User: The target is addiction module toxin RelE, from Actinomycetota.

Target sequence: MLKSVFRTTQFKKDFKALLKKHYNPDKLRQAIDTLMAQDKQLLSTKYRDHQLTGSWRGYREIHIEGDWLVIYRVEKQELQLVLTRTGSHDDLF

Starting antibody Fv, numbered sequentially along each chain: VH: QVQLVQSGAEVKKPGASVKVSCKAFGYFNDFSKIHWVRQAPGQGLEWVGWILFLFDFPRYAQKFQGRVTMTRDTSISTAYMELSRLRSDDTAVYYCARQGSGPSPGAVAYWGQGTMVTVSS VL: DIQMTQSPSSVSASVGDRVTIACQASQSISNIRNWYQQRPGKAPQLLIYKTSSLASGVPSRFSGSGSGTDFTLTINSLQPEDFATYYCQQYKQQLLTFGGGTKLEIK

Predicted structure:
């Protein structure tokens, strides 16, 4: 179980833009609950959680639905979820 | 141990406004909604709207569009509902409520104690 | 807005009885169909969510079922604490609608 959540300034901007495009915030909330619980089964199946490479080394990505991604990392010392970016592949890569 | 604590009862005259507060204690997923639900004496539950607390992004039931404003102050973990141009049929208990950990969206598990708003001449 | 018709509006029953309360939506709804119990002077309490899942601490004598626009709450072997008002609720496209309520009274 993770202990806290940190949201980068860019993550907040990213999500606000998605809200204006009528993205469903219930789905993000559910994904974050799953990340906080560290439910590896659900993360690997429903959310296709995986490690990123290249310039994103040390970060992970989940797929909420369709082309909706969340880039995150876990700060292991404090067990903190760091929400870094959200959006489509085109928005983030 | 999630708890929602609301402001005290209010007595208002027709045409006035009322602002009810809802302070949250304990951990919340900041991406969940704070709902407002009212109940007139002897009547059923009526959804007023919700606000996505962290993002100051509200949505209102059609009946209340133009008369309700939902806001929040993140520094004190408090949501607000303001209802303007009050009339006698706005007399009700107003509840704030939110989803619990684990339940599906739209299932509100934590309820405030309610705030009685009486509108009388 | 989706309207919810809840029936009956009241029911009288005895301890030990089985009671079924019905709810019907005016148009297509999602699988998010919830039930609440409210005792006099208290806030509502979540009883059933997602059609048939029991909320934390809810006794197994409560059950929910349904599909499409129609869903029900069943209470097996009524207990004295079950005499309360029950509300159905739907959630679709981030909007909530409650039924009118069913008052369950002791016979």
């Amino acid at each position: 179980m993770l202990k806290s959540v940190f949201r980068t300034t860019q993550f907040k901007k990213d999500f606000k833009a998605l809200l204006k495009k009528h993205y469903n915030p219930d789905k993000l909330r559910q994904a974050i609950d799953t990340l906080m619980a560290q439910d590896k089964q659900l993360l690997s199946t429903k959310y296709r959680d995986h490690q990123l490479t290249g310039s994103w080394r040390g970060y992970r990505e989940i797929h909420i639905e369709g082309d909706w991604l969340v880039i995150y990392r876990v700060e292991k010392q404090e067990l903190q979820l760091v929400l870094t970016r959200t959006g489509s592949h085109d928005d983030l890569f | 141990q999630v708890q929602l604590v609301q402001s005290g009862a209010e007595v208002k005259k027709p045409g006035a406004s009322v602002k009810v507060s809802c302070k949250a204690f304990g951990y919340f997923n900041d991406f969940s909604k704070i709902h407002w639900v009212r109940q007139a004496p002897g009547q059923g539950l009526e959804w007023v709207g919700w606000i996505l607390f962290l993002f100051d992004f509200p949505r209102y039931a059609q009946k209340f569009q133009g008369r309700v404003t939902m806001t929040r102050d993140t520094s004190i973990s408090t949501a607000y509902m303001e209802l303007s141009r009050l009339r006698s049929d706005d007399t009700a208990v107003y509840y704030c409520a939110r989803q619990g950990s684990g339940p599906s969206p739209g299932a509100v598990a934590y309820w405030g104690q309610g705030t009685m708003v009486t509108v009388s001449s | 807005d989706i309207q919810m018709t809840q029936s009956p509006s009241s029911v009288s029953a005895s301890v030990g009885d089985r009671v079924t309360i019905a709810c019907q939506a005016s148009q297509s709804i999602s699988n998010i169909r919830n039930w609440y119990q409210q005792r006099p002077g208290k806030a509502p309490q979540l009883l059933i969510y997602k059609t048939s899942s029991l909320a934390s601490g809810v006794p197994s004598r409560f059950s929910g079922s349904g599909s499409g626009t129609d869903f029900t709450l069943t209470i097996n072997s009524l207990q004295p604490e079950d005499f309360a008002t029950y509300y159905c609720q739907q959630y679709k496209q981030q909007l909530l609608t409650f039924g009118g309520g069913t008052k369950l009274e002791i016979k």

All structures and binding outcomes here are computed rather than measured.

In the first round, is the VH L52→Y, L54→E variant predicted to bind worse?

Advisor: Yes, far worse. VH L52 originally rests against target F15, L19 and P25, and VH L54 against target R7. The variant cannot be placed reliably. Tyrosine may crowd that hydrophobic patch, but either mutation could be responsible.

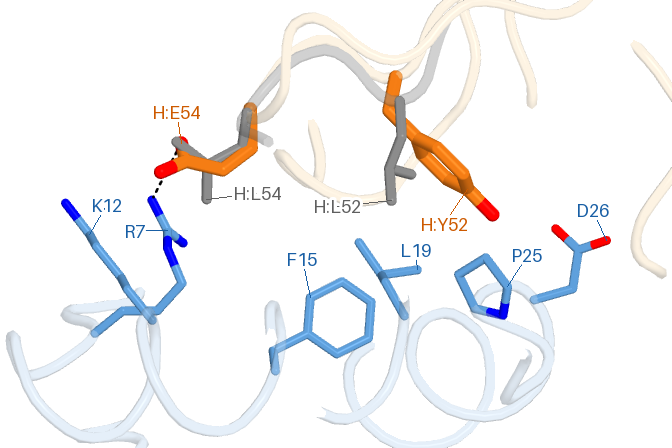
VH L52→Y and L54→E near target R7, F15, L19 and P25, with old side chains gray, new ones orange and target residues blue. Each close-up shows one of several predicted models, with close polar atoms joined by dashes; the text goes by what most predictions agree on, which may be fewer bonds.

User: Will VH F31→P, L52→N and F55→V let the binder engage more strongly?

Advisor: No, far less strongly, by prediction, and the pose is uncertain. All three original side chains meet target F15, with VH F31 also reaching target R7, F11, L28, R29, I32 and L83. Removing so much hydrophobic surface at once probably undermines the interface.

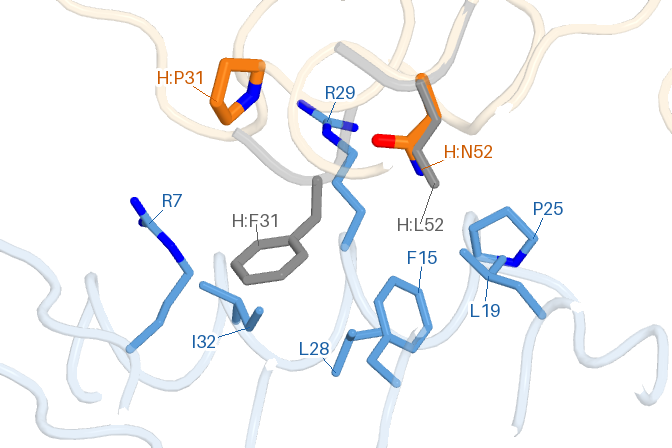
VH F31→P and L52→N, overlaid on the earlier pose, near target F15, L19 and I32.

User: How's predicted binding affected by VH N29→M and L52→F?

Advisor: Very negatively, with no dependable pose. Methionine lacks the amide of VH N29, which hydrogen-bonds to target D33 and the backbone of target R29. A ring at VH 52 may again be too bulky.

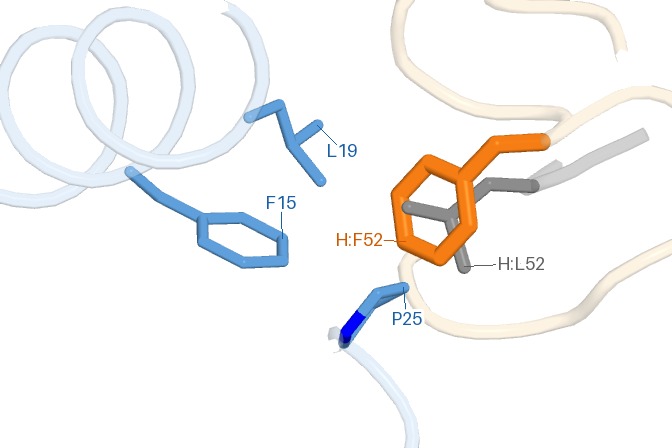
VH L52→F near target F15, L19 and P25.

User: Consider VH F31→M with VL Q94→E. Does that raise, lower or preserve predicted binding?

Advisor: It lowers it. Methionine keeps target F15, L28, R29 and I32 but loses R7, F11 and L83. VL E94 still touches target N24 and P25, but brings negative charge near target D26, so repulsion may contribute.

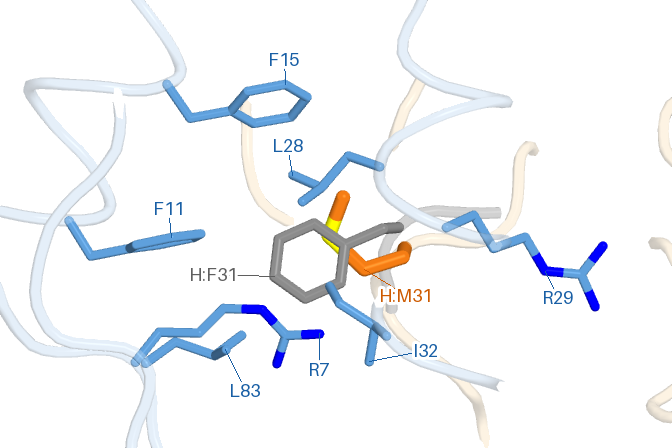
VH F31→M among target R7, F11, F15, I32 and L83.

User: Is the VH F31→L, L52→F variant expected to bind worse?

Advisor: Yes, much worse. Both positions stay hydrophobic, yet no trustworthy pose replaces their packing around target F15. Each variant with an aromatic at VH 52 has fared badly, suggesting limited room, though none isolates that change.

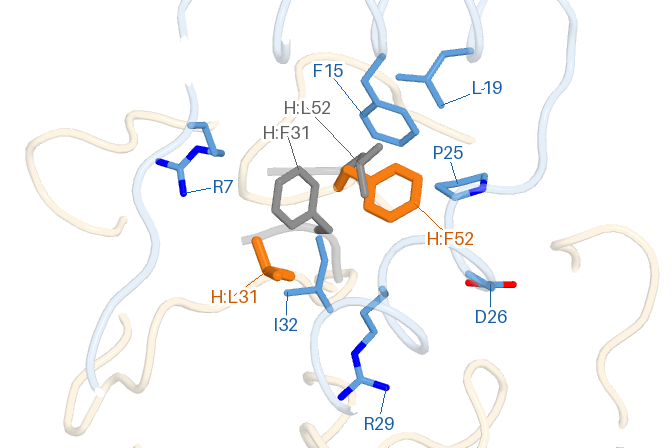
VH F31→L and L52→F, overlaid on the earlier pose, near target F15, P25 and I32.

User: Will VH F55→L and P105→R strengthen modelled binding?

Advisor: No, they weaken it greatly. In the running best, VH F55 covers target K12, F15 and L19, while VH P105 touches target D26. Arginine could in principle pair with that aspartate, but the variant's placement is too uncertain to explain the loss.

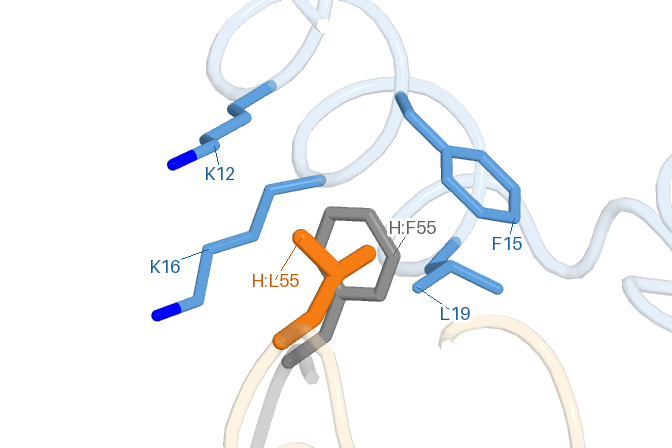
VH F55→L near target K12, F15, K16 and L19.

User: How's predicted binding affected by VH L52→I and G100→A?

Advisor: It isn't, really. Isoleucine keeps target L19 and P25 while losing F15, and VH 100 loses its backbone hydrogen bond to target R29. A similarly sized aliphatic residue seems acceptable at VH 52. The starting design remains the running best.

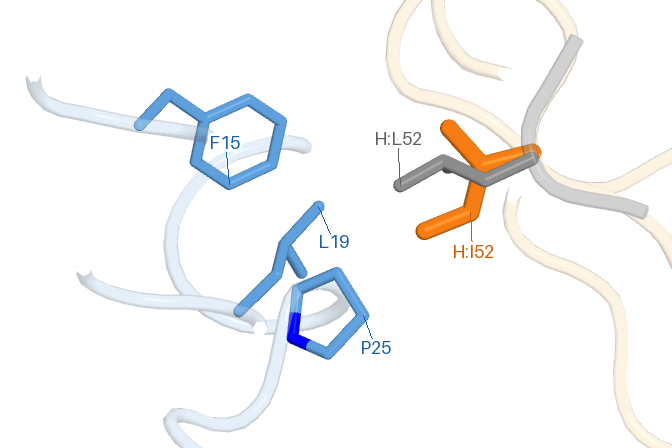
VH L52→I near target F15, L19 and P25.

User: Consider VH S32→W and K33→H with VL Q94→H. Do they raise, lower or preserve predicted binding?

Advisor: They lower it sharply, leaving no reliable pose. Originally VH S32 grazes target R29, VH K33 forms a salt bridge with target D26, and VL Q94 meets target N24 and P25. Tryptophan may not fit, and mostly neutral histidine would replace that bridge poorly.

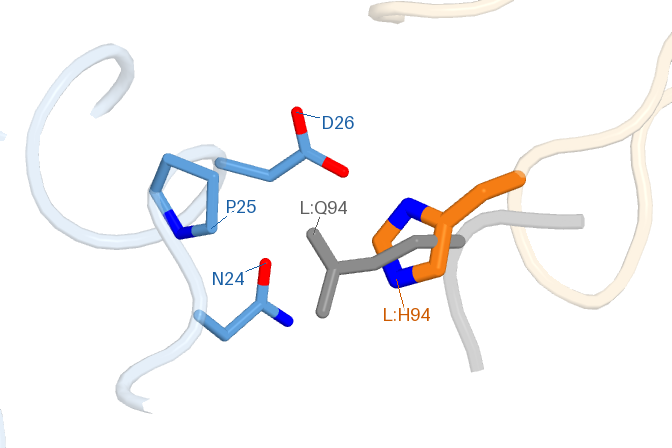
VL Q94→H near target N24, P25 and D26.

User: Is the VH N29→S, K33→P variant predicted to bind worse?

Advisor: Yes, worse. Serine loses the hydrogen bonds to target R29 and D33, and proline loses the bridge to target D26. VH Q99 also releases target R29. These polar losses seem to go largely uncompensated, although VH F57 gains target K20.

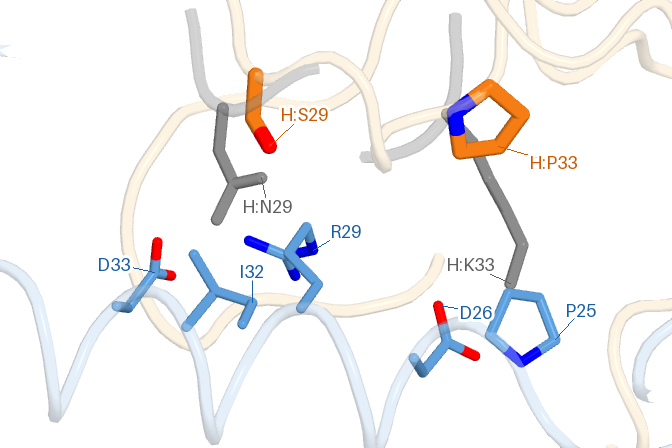
VH N29→S and K33→P near target D26, R29 and D33.

User: Will VH F55→V and S101→E let the binder engage more strongly?

Advisor: Yes, more strongly in the prediction, and both carry forward in the new running best. Valine keeps target K12 and F15 but drops L19, while VH L54 gains target F15 and VH F57 gains target K20. The smaller residue may let its neighbours settle closer. VH 101 trades a glancing contact with target R29 for a like charge near target D33, which doesn't explain a gain. Neither mutation is isolated.

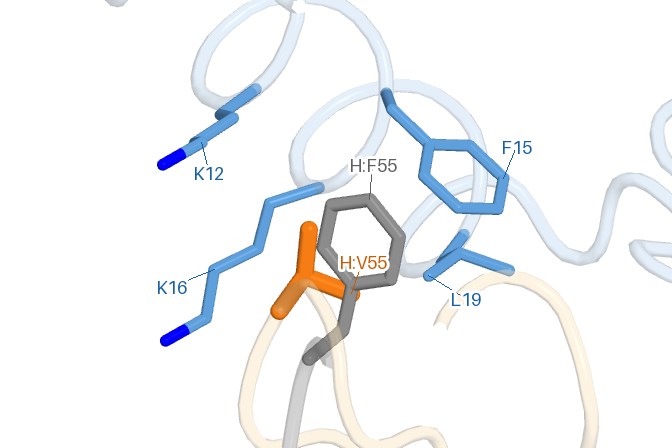
VH F55→V near target K12, F15, K16 and L19.

User: How's predicted binding affected by VH N29→V, F31→W and V55→T?

Advisor: Negatively. VH 29 loses its faint contacts with target R29 and D33. Tryptophan reaches target V5 but leaves F15, L28 and R29, while threonine keeps target F15 and swaps K12 for K16 and L19. The larger ring may shift the binder, which now holds VH R72 near the similarly positive target K12.

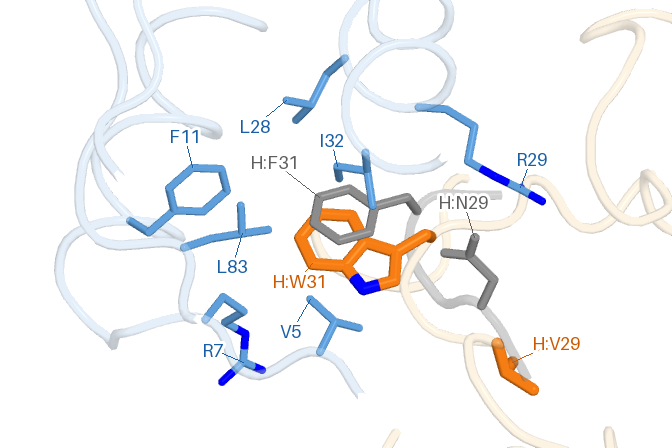
VH F31→W and N29→V near target V5, F11, R29 and I32.

User: Consider VH K33→P, L52→V and G106→S. Do they raise, lower or preserve predicted binding?

Advisor: They raise it, and all three join the running best. Proline exchanges the salt bridge to target D26 for packing against target P25, and valine retains target F15, L19 and P25. VH 106, previously without a stable contact, now hydrogen-bonds to target D26. That replacement partner may be why proline is tolerated this time.

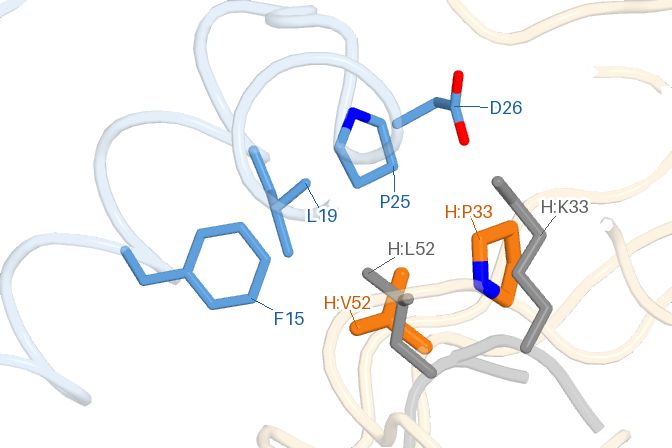
VH L52→V and K33→P near target F15, L19, P25 and D26.

User: Is the variant with VH E101→R, VL S53→N and VL Q94→L expected to bind worse?

Advisor: Yes, worse, despite removing the like charge near target D33. In the running best, VL Q94 hydrogen-bonds to the backbone of target L19 and Y23. Leucine still touches target H22 but cannot make those bonds, a plausible cause. VH R59 also loses its bond to target H22, while VL 53 stays off the interface.

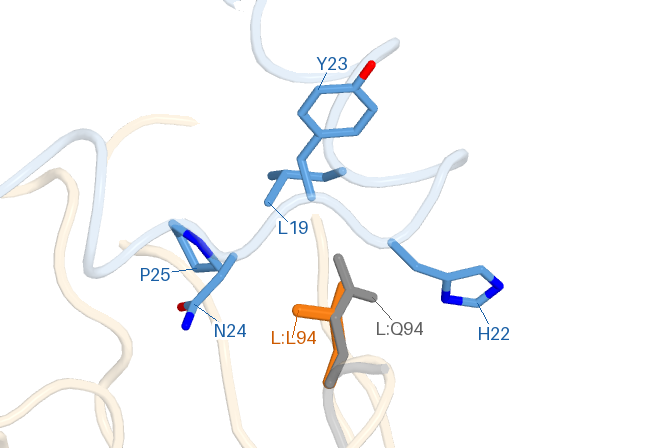
VL Q94→L near target L19, H22 and Y23.

User: Will VH F28→I and VL L95→P strengthen modelled binding?

Advisor: No, it is far weaker. Neither position holds the target before or after, so the effect is probably indirect. Proline may distort the loop at neighbouring VL Q94, which loses its bond to target L19 and its contact with target H22.

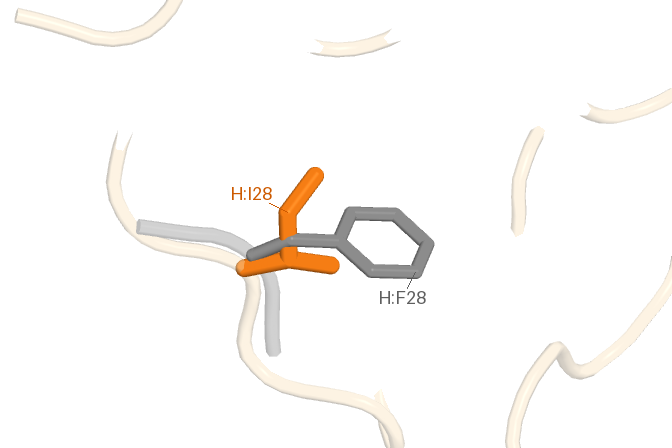
VH F28→I, with no target residue near enough to show.

User: How's predicted binding affected by VH F31→L and VL T51→A?

Advisor: Hardly at all, so the running best stands. Leucine keeps target F15, R29 and I32 while giving up R7, F11, L28 and L83, and VL 51 remains out of contact. Partial filling of this hydrophobic site apparently suffices here.

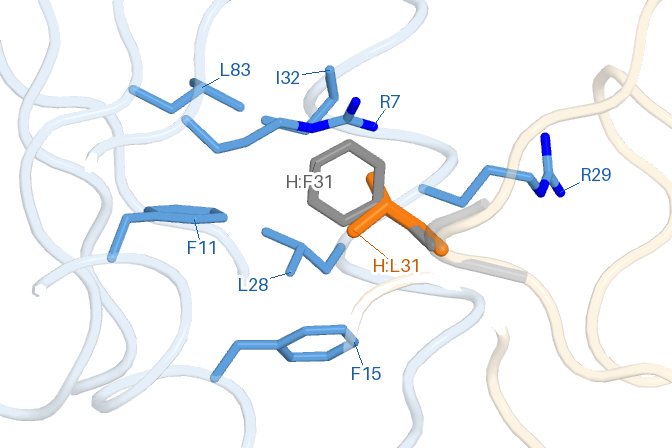
VH F31→L among target F11, F15, R29, I32 and L83.

User: Consider VH P105→Q with VL Q93→T. Does that raise, lower or preserve predicted binding?

Advisor: It preserves it, and neither is kept. VH 105 remains peripheral, now brushing target D26 as well as Q30. VL 93 goes from grazing target H22 to bonding it through its own backbone, perhaps offset by VH V52 losing target P25.

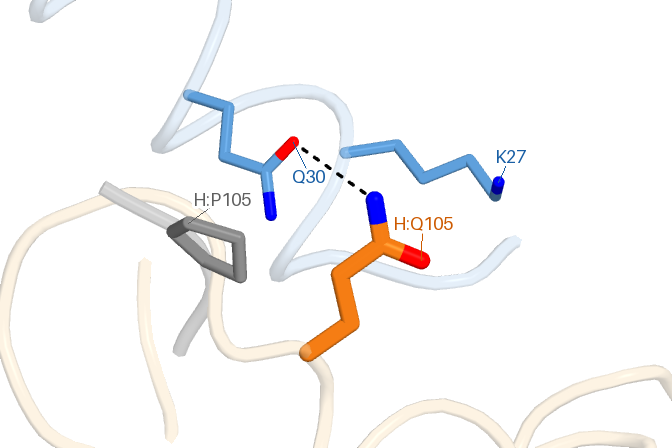
VH P105→Q near target K27 and Q30, with the old binder overlaid on the new pose.

User: Is the VH V55→P, F57→M variant predicted to bind worse?

Advisor: Yes, far worse, with no credible placement. VH V55 and F57 together cover target K12, F15, K16, L19 and K20 along a helix. Proline may bend their loop, and methionine lacks the flat ring that lies against the last three.

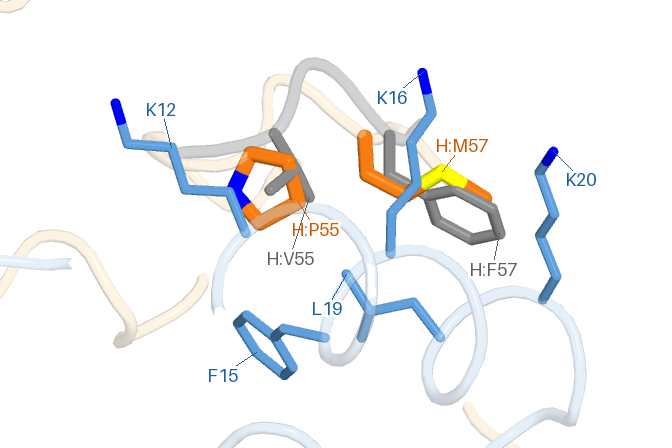
VH V55→P and F57→M near target K12, F15, K16, L19 and K20.

User: Which design is best overall?

Advisor: The one carrying VH K33→P, L52→V, F55→V, S101→E and G106→S, which is predicted to bind far better than the start, with a confidently modelled interface.

Final sequence: VH: QVQLVQSGAEVKKPGASVKVSCKAFGYFNDFSPIHWVRQAPGQGLEWVGWIVFLVDFPRYAQKFQGRVTMTRDTSISTAYMELSRLRSDDTAVYYCARQGEGPSPSAVAYWGQGTMVTVSS VL: DIQMTQSPSSVSASVGDRVTIACQASQSISNIRNWYQQRPGKAPQLLIYKTSSLASGVPSRFSGSGSGTDFTLTINSLQPEDFATYYCQQYKQQLLTFGGGTKLEIK

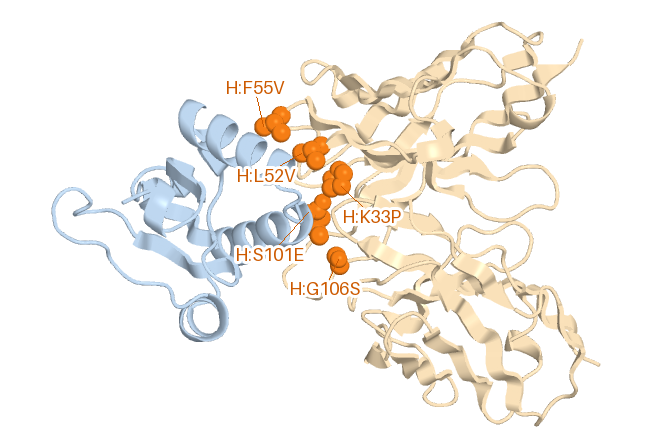
The final complex, with the target pale blue, the binder pale orange and side chains differing from the start as orange spheres.

User: What does this target want from a binder?

Advisor: The predictions favor a hydrophobic centre around target F15. That means phenylalanine at VH 31, with leucine tolerated in the final design, compact aliphatic residues at VH 52 and 55, and VH L54 and F57 lying along the target helix.

Around it they favor polar partners: VH D30 for target R7, VH N29 for target D33, VH S32 for target R29, VH S106 for target D26, VH R59 for target H22, and the VL Q94 amide for the target backbone at L19 and Y23.

They disfavor aromatics at VH 52, tryptophan at VH 31, proline at VH 55 or VL 95, replacing VL Q94, and removing VH K33 without a new partner for target D26. Every round combines mutations, so these preferences for single positions remain inferences.